# Reading an antibody interface, substitution by substitution

The target is a putative signal transducing protein from uncultured Draconibacterium sp.

Target sequence: MNRLVKLVSFDSVMDIKFNLLKDMLDEAGIAYISNNENMRAVKPALSMMPSNLLIDVLVYEENLDEALTILKSID

Starting antibody Fv, with the heavy chain (HC) and light chain (LC) each numbered sequentially: VH: EVQLVESGGDLVKPGGSLKLSCAASGFTVSRYYMSWVRQTPDKRLEWVATITGRGGKTYYPDSVKGRFTISRDNAKNTLYLQMSSLKSEDSAMYYCAREGRTASGPLDYWGQGTLVTVSA VL: DIVMTQSPSSLTVTAGEKVTMSCTSSQSLLDEEYGYTFLTWYQQKPGQPPKVLIYWASTRFSGVPDRFTGSGSGTDFTLTISSVQAEDLAVYYCQNTFDRPWTFGGGTKLELK

Modelled complex:
Amino acid sequence: MNRLVKLVSFDSVMDIKFNLLKDMLDEAGIAYISNNENMRAVKPALSMMPSNLLIDVLVYEENLDEALTILKSID
Amino acid sequence: EVQLVESGGDLVKPGGSLKLSCAASGFTVSRYYMSWVRQTPDKRLEWVATITGRGGKTYYPDSVKGRFTISRDNAKNTLYLQMSSLKSEDSAMYYCAREGRTASGPLDYWGQGTLVTVSA
Amino acid sequence: DIVMTQSPSSLTVTAGEKVTMSCTSSQSLLDEEYGYTFLTWYQQKPGQPPKVLIYWASTRFSGVPDRFTGSGSGTDFTLTISSVQAEDLAVYYCQNTFDRPWTFGGGTKLELK
Repeated sequence: MNRLVKLVSFDSVMDIKFNLLKDMLDEAGIAYISNNENMRAVKPALSMMPSNLLIDVLVYEENLDEALTILKSID
Repeated sequence: EVQLVESGGDLVKPGGSLKLSCAASGFTVSRYYMSWVRQTPDKRLEWVATITGRGGKTYYPDSVKGRFTISRDNAKNTLYLQMSSLKSEDSAMYYCAREGRTASGPLDYWGQGTLVTVSA
Repeated sequence: DIVMTQSPSSLTVTAGEKVTMSCTSSQSLLDEEYGYTFLTWYQQKPGQPPKVLIYWASTRFSGVPDRFTGSGSGTDFTLTISSVQAEDLAVYYCQNTFDRPWTFGGGTKLELK
């Protein structure tokens, strides 16, 4: 099963690590979902939502180990 | 412009082998999940192989596992499907397709297909 | 394997009419933790490869006209074309993208009078 799992969360589309992570996942060919990204970036009225609404980066479980290695390289 | 061009389809006898090619342009093949999907004469669609991006893991349904091998040549930006022990039920139009970046997303670009006929 | 069943197998309609077609899966395609429904719709015009219309059950792919609407979130899915046009002549396929193997439905053929 290609279950979705959370890799990491961010609280801003402007976060340098968030944007670098997306670039590195793209380079590695790792499919992902940026959950809630469009709600925060494209619809400004939604930026008034509770501050605990995070941008979750979701990957397939089968890619989690590789994605975690990439994430650690950014930290 | 994204393009996928399949080739290598042919008439083969049962038990035979054939290698299909898919030349990609407008994107780097190794940065995407790439798949083969076949369409049988009755117009049914069946997924037959996937190769992942950089890691190169491969996946197959039971119907072809052990007989088909998906691979790629990064220098040529080309995807392959090596088929062996061919059966009449393998007769189909074989499409090369690219998976979009979004997880559980669609096969967003398809080639025009190459025809494989397995007949005595 | 998840079995995908489409109905009807064919439809004949007049241009401008609303068309609805059905797809059912033998198992839920909903990821309950994150709420995504992993069903994809494709359009295949005569002599062409399939093209994606809708993914995640209801999200239109880029460039797809808004007359195409997908709905459903469990095992019962619908593709609706609000006002059929001549270029919509095609076979429509649903696909399970929830679990391997990525199985397809048998298709619904749309014809115009």

All structures and effects described here are computed predictions, not measurements.

## The loops facing the acidic helices

The first round pairs HC R101K + LC D99W. HC R101 forms a salt bridge with target D26 and a backbone hydrogen bond with target Y32, while LC D99 rests against target M1. With both substitutions, affinity will probably stay put. The lysine trades those bonds for a hydrogen bond to the D26 backbone, and the tryptophan still lies against M1. The starting design remains the template, the best design so far, on which each round builds.

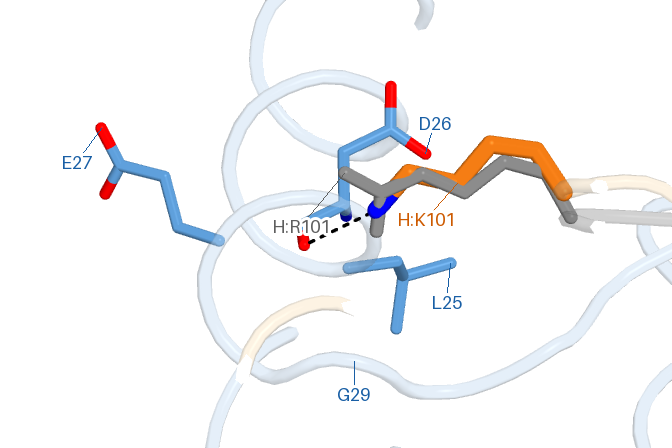
HC R101K near target D26 and E27, with the old side chain gray, the new one orange and target residues blue. In every panel, a dashed line is a polar contact in that particular model; the discussion ignores those that don't recur across predictions.

HC R54N replaces a CDR-H2 arginine that lies against target A28, backbone bonded to backbone. The variant is predicted to associate about as readily as the template, which stays. The asparagine leaves A28 and hydrogen bonds to target N63 and E66, so one set of contacts may offset the other.

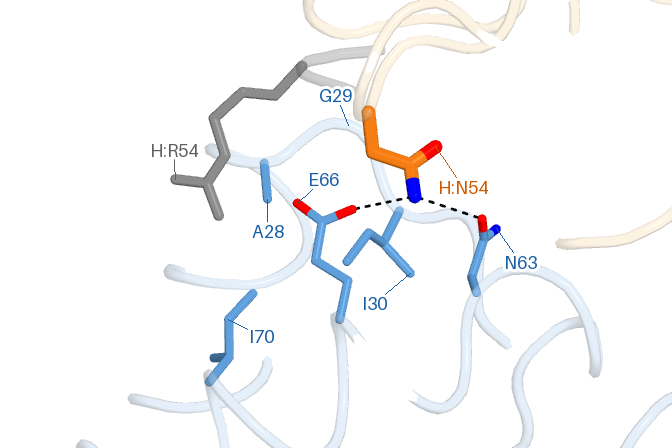
HC R54N with target A28, N63 and E66.

Next door, HC G55E adds a side chain where glycine only grazes target E66. Edited this way, the binder is expected to bind more strongly, and it becomes the template. The new glutamate sits near E66, a pairing of like charges that cannot explain the gain. The benefit may be indirect, since HC R54 forms a salt bridge with E66 in this template.

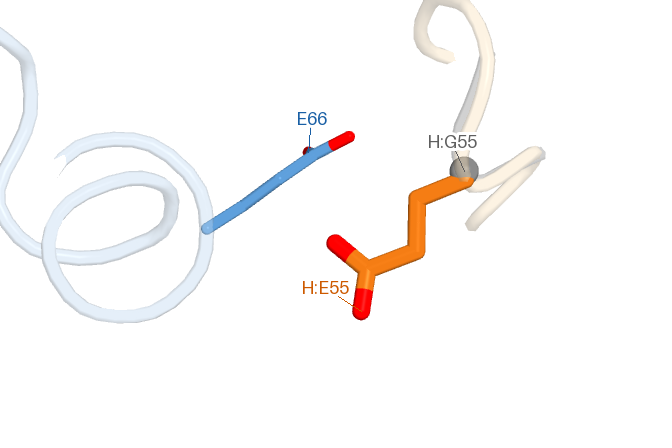
HC G55E beside target E66.

HC Y33F removes the hydroxyl from a CDR-H1 tyrosine that hydrogen bonds to target E62 and N63. Affinity will probably fall, so the tyrosine stays. The variant yields no reliable binding pose, leaving its contacts unknown. Since only the hydroxyl differs, those hydrogen bonds likely help to position the antibody.

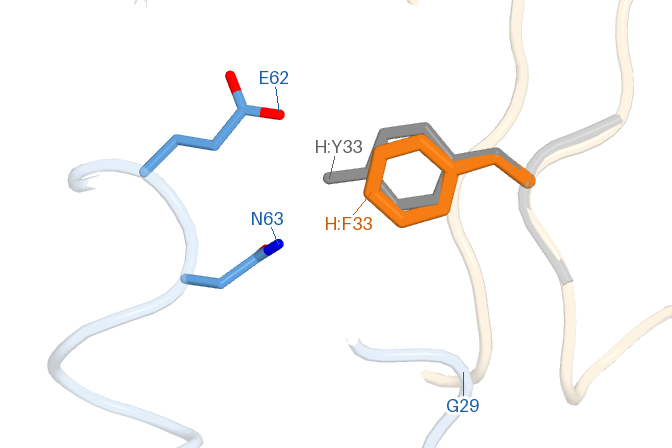
HC Y33F, overlaid on the template's pose, with target G29, E62 and N63.

HC R54Y revisits the arginine that now both holds target A28 and pairs with target E66. This variant is predicted to associate less readily and is set aside. Tyrosine preserves the A28 contacts but loses the salt bridge, and HC Y59 no longer presses against target E62. Giving up a positive charge beside an acidic helix is a plausible cost.

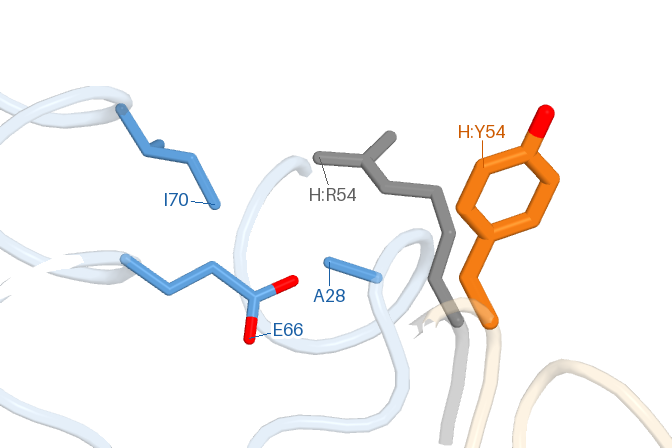
HC R54Y with target A28, E66 and I70.

HC Y59D swaps out a tyrosine that leans on target E62 and hydrogen bonds to it. The edited binder is expected to bind about as strongly, and the template is unchanged. The aspartate makes no lasting contact, while LC F38 picks up one with target I33. This tyrosine appears more dispensable than HC Y33, although both reach the same glutamate.

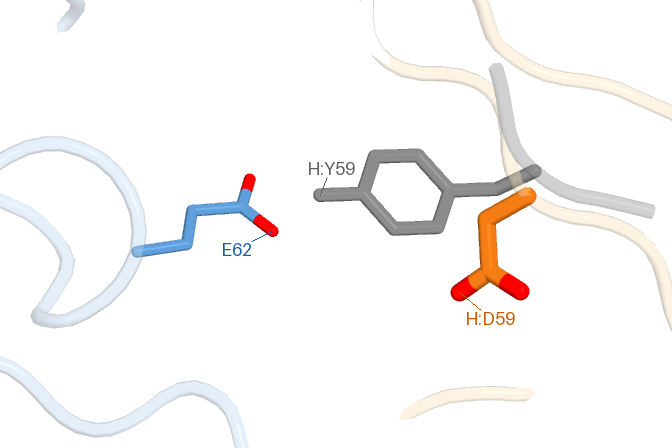
HC Y59D near target E62.

LC R100S changes the CDR-L3 arginine that forms a salt bridge with target E62. With serine here, affinity will probably decrease, so the arginine is retained. Serine merely brushes target M1. A few packing contacts appear elsewhere, but the hydrogen bonds from HC R54 to target A28 and from LC Y36 to target N35 disappear. The salt bridge may steady the wider interface.

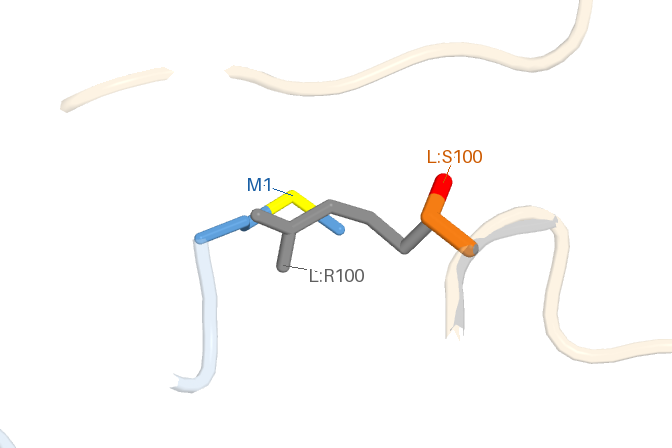
LC R100S near target M1, with the earlier binder overlaid on the new pose.

HC R54T puts a short polar residue in place of the arginine spanning target A28 and E66. The variant is predicted to associate less readily and is dropped. Threonine keeps the A28 contacts and even adds a hydrogen bond to that backbone, but the E66 salt bridge is gone. Reaching the E66 helix seems to matter: tyrosine and threonine make no bond to it, whereas asparagine did on the earlier template.

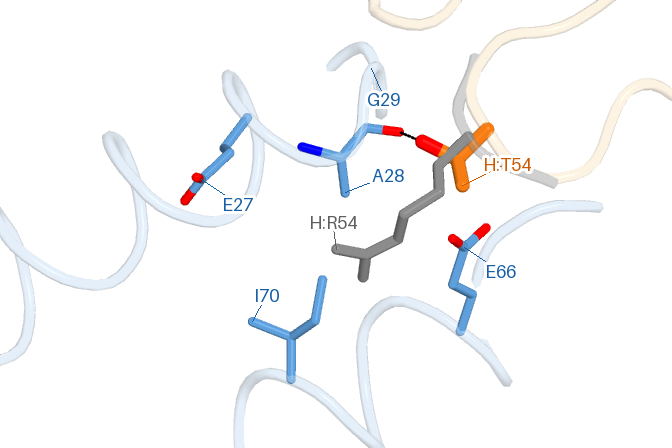
HC R54T with target A28, G29 and E66.

## CDR-H3 on the strands, and the loops around it

The next round combines HC K57R + HC A103P. HC K57 hardly reaches target E62. HC A103, in CDR-H3, nestles against target A31, Y32, I33 and Y60 and makes a backbone hydrogen bond to Y32. With both substitutions the binder is expected to bind more strongly, and both enter the template.

The arginine hydrogen bonds to target N63, and HC E55 now lies against target E66. Proline, which has no backbone NH, gives up the Y32 bond but extends the packing to target L4 and may stiffen the loop. Either substitution, or both, could account for the gain.

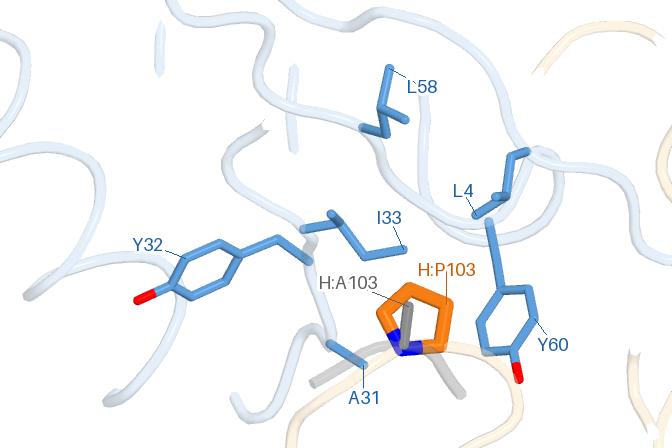
HC A103P with target L4, A31, Y32, I33 and Y60.

HC S30T adds a methyl group to a CDR-H1 serine that skims target E27, A28 and G29. Affinity will probably increase, and the threonine is carried forward. It touches the same residues just as lightly, so the contacts offer no explanation.

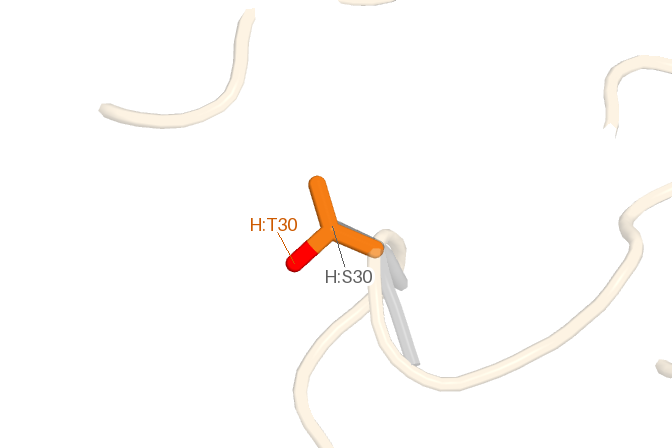
HC S30T, with no target residue close enough to be drawn.

HC S104N alters a CDR-H3 serine that hydrogen bonds to target Y60 through both backbone and side chain. The variant is predicted to associate about as readily as the template, so serine stays. Asparagine keeps the backbone bond and replaces the other with packing. HC Y33 also gains contact with Y60, while HC R101 loses its bond to the target D26 backbone and LC Y36 leaves target L4. These changes may roughly cancel.

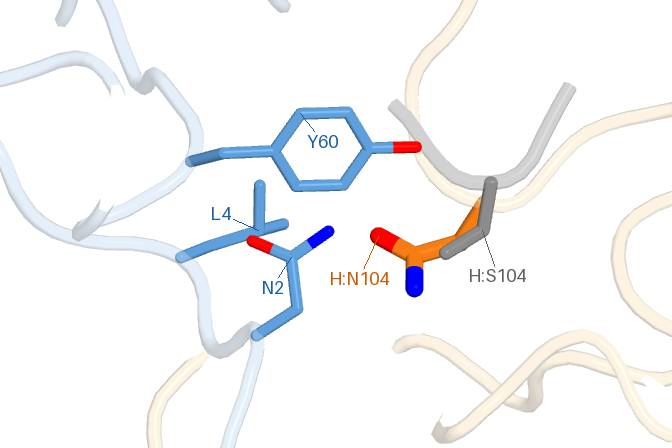
HC S104N with target N2, L4 and Y60.

HC E55D + HC R101V changes two loops at once. HC E55 lies against target E66, and HC R101 grips target D26 through a salt bridge and a hydrogen bond while also bonding to the target Y32 backbone. So edited, the binder is expected to bind less strongly, and neither substitution is kept. Aspartate retains the like charge near E66 without the packing, and valine only brushes target A31 and Y32. Losing D26 is a likely cost, though this round cannot separate the two effects.

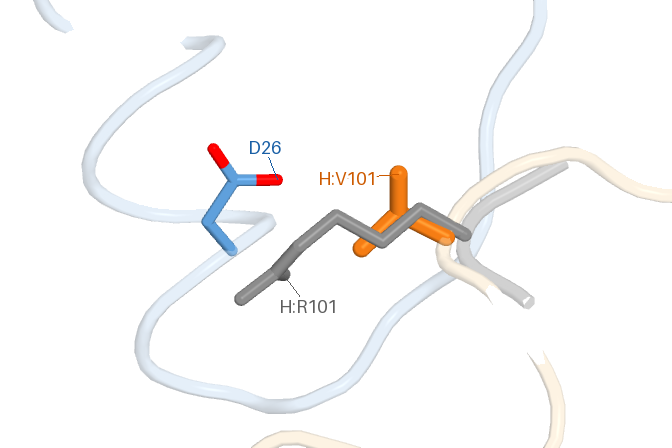
HC R101V near target D26.

## The turn at target A28 and G29

In HC G53R + HC R57L, the glycine sits lightly against target A28 and G29, and the outgoing arginine hydrogen bonds to target N63. Affinity will probably drop sharply, so the template stands. The new arginine bonds to the A28 and G29 backbone, N63 and E66, while the leucine scarcely meets target E62. But the pose shifts, breaking the salt bridge from HC R31 to target E27 and the bonds from HC Y33 to N63 and HC R54 to A28. The new contacts seem to come at the expense of established ones.

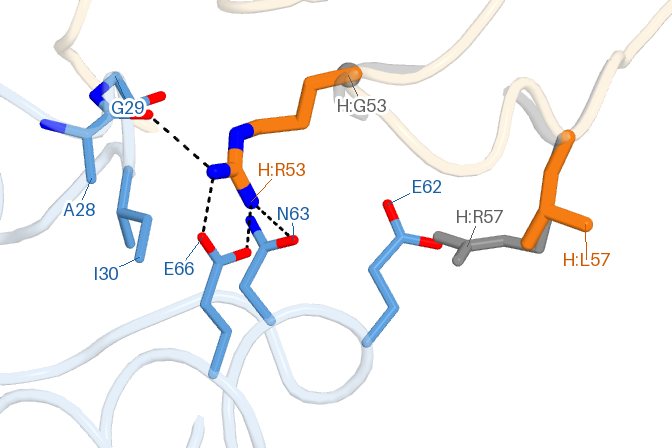
HC G53R + HC R57L with target A28, G29, E62, N63 and E66, the earlier binder overlaid on the new pose.

HC G53N changes only that glycine beside target A28 and G29. This variant is predicted to associate far less readily and is discarded. Asparagine hydrogen bonds to the A28 backbone and target E66 and presses on G29, yet HC R54 again loses its backbone bond to A28. Both replacements suggest that the loop needs glycine's small size or backbone freedom to sit properly.

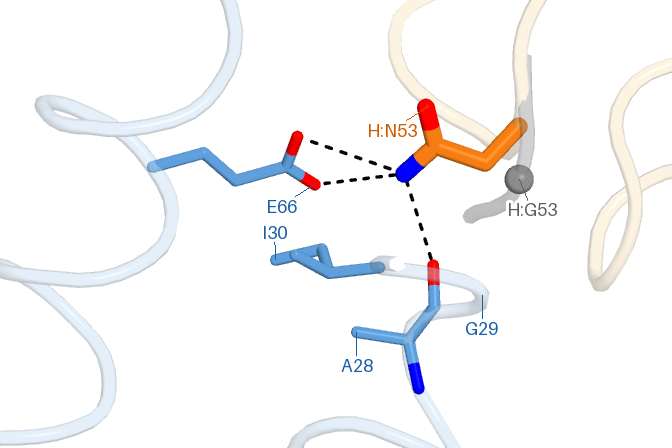
HC G53N with target A28, G29, I30 and E66.

## The hydrophobic patch and the rim

LC Y34L replaces a CDR-L1 tyrosine lying across target L4 and L58. With this substitution the binder is expected to bind less strongly, so tyrosine remains. Leucine touches the same pair, but neighboring LC Y36 loses contact with L4. A broad aromatic ring probably covers this patch better than a smaller, branched side chain.

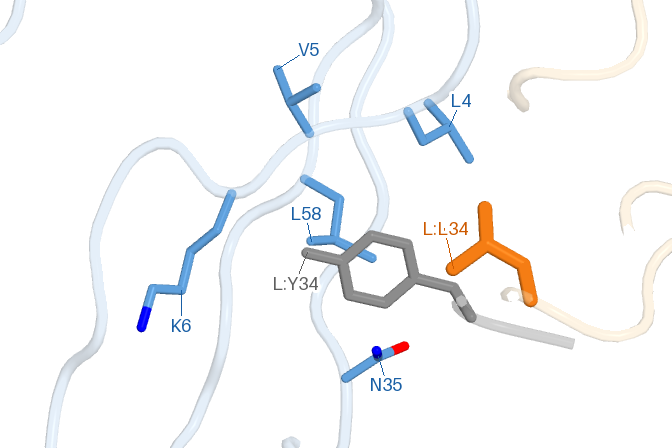
LC Y34L with target L4, K6, N35 and L58.

HC T30V exchanges a hydroxyl for a methyl on the threonine that skims target E27, A28 and G29. Affinity will probably decrease, and threonine is kept. Valine grazes only A28 and G29. Such faint contacts explain little, but comparison with serine and valine suggests that both the branching and the hydroxyl help, perhaps by shaping the loop.

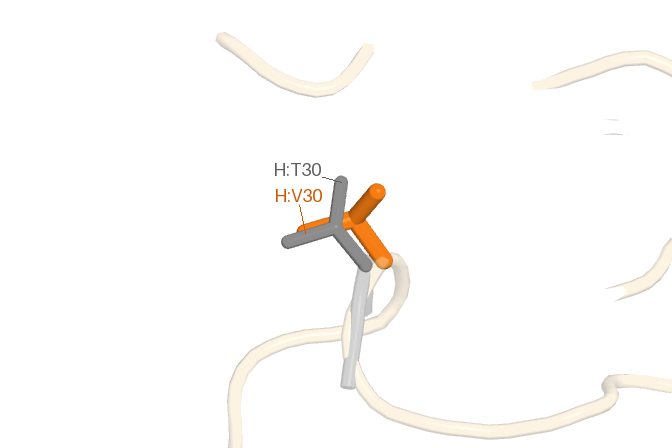
HC T30V, with no target residue near enough to show.

HC G100K places a lysine in CDR-H3, where glycine has no stable contact with the target. The variant is predicted to associate more readily and becomes the template. Lysine makes no stable contact either. Its neighbor HC R101 settles against target G29 and gives up its hydrogen bonds to the backbones of target D26 and Y32. The contacts do not explain the gain, though a changed loop shape or extra positive charge near an acidic target might.

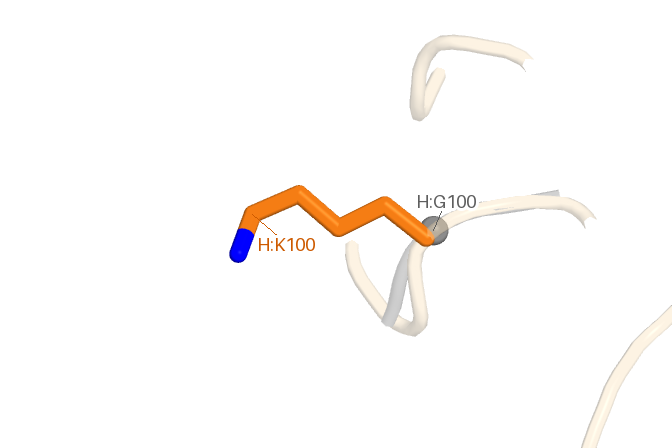
HC G100K, with no target residue within drawing range.

## What this target wants

The best design overall carries HC S30T + G55E + K57R + G100K + A103P, with the LC unchanged. It is predicted to bind far better than the start, and its modelled interface is moderately confident.

Final sequence: VH: EVQLVESGGDLVKPGGSLKLSCAASGFTVTRYYMSWVRQTPDKRLEWVATITGREGRTYYPDSVKGRFTISRDNAKNTLYLQMSSLKSEDSAMYYCAREKRTPSGPLDYWGQGTLVTVSA VL: DIVMTQSPSSLTVTAGEKVTMSCTSSQSLLDEEYGYTFLTWYQQKPGQPPKVLIYWASTRFSGVPDRFTGSGSGTDFTLTISSVQAEDLAVYYCQNTFDRPWTFGGGTKLELK

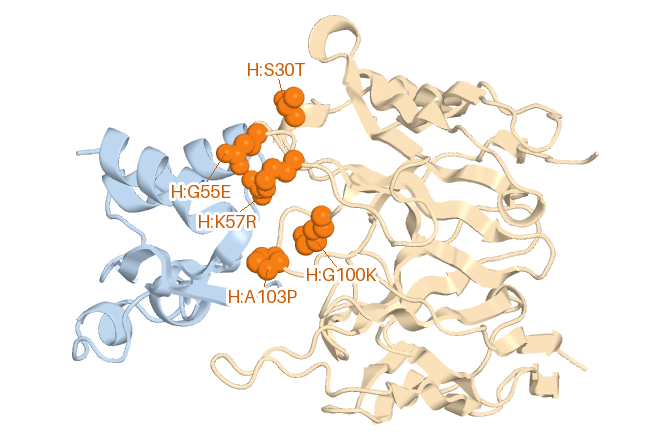
The whole final complex, with the target pale blue, the binder pale orange and side chains that differ from the start as orange spheres.

On the acidic helices, the predictions favor long, positively charged side chains: HC R31 at target E27, HC R101 at target D26, and HC R57 and LC R100 at target E62. They also favor a hydroxyl at HC 33 for target E62 and N63, and arginine at HC 54, whose backbone bonds to target A28.

On the strands, they favor compact packing and aromatic cover. HC P103 sits against target L4, I33 and Y60, while LC Y34, Y36, F38 and W56 together cover target L4, I33 and L58. Threonine at HC 30, glutamate at HC 55 and lysine at HC 100 help for reasons the contacts leave unclear, and HC 59 and HC 104 each tolerate the one alternative tried.

The predictions argue against replacing HC G53 with a larger residue, removing the HC Y33 hydroxyl, shrinking LC Y34, or giving up the charge of LC R100. On this target, a new hydrogen bond is no bargain if it displaces the contacts that hold the loops in place.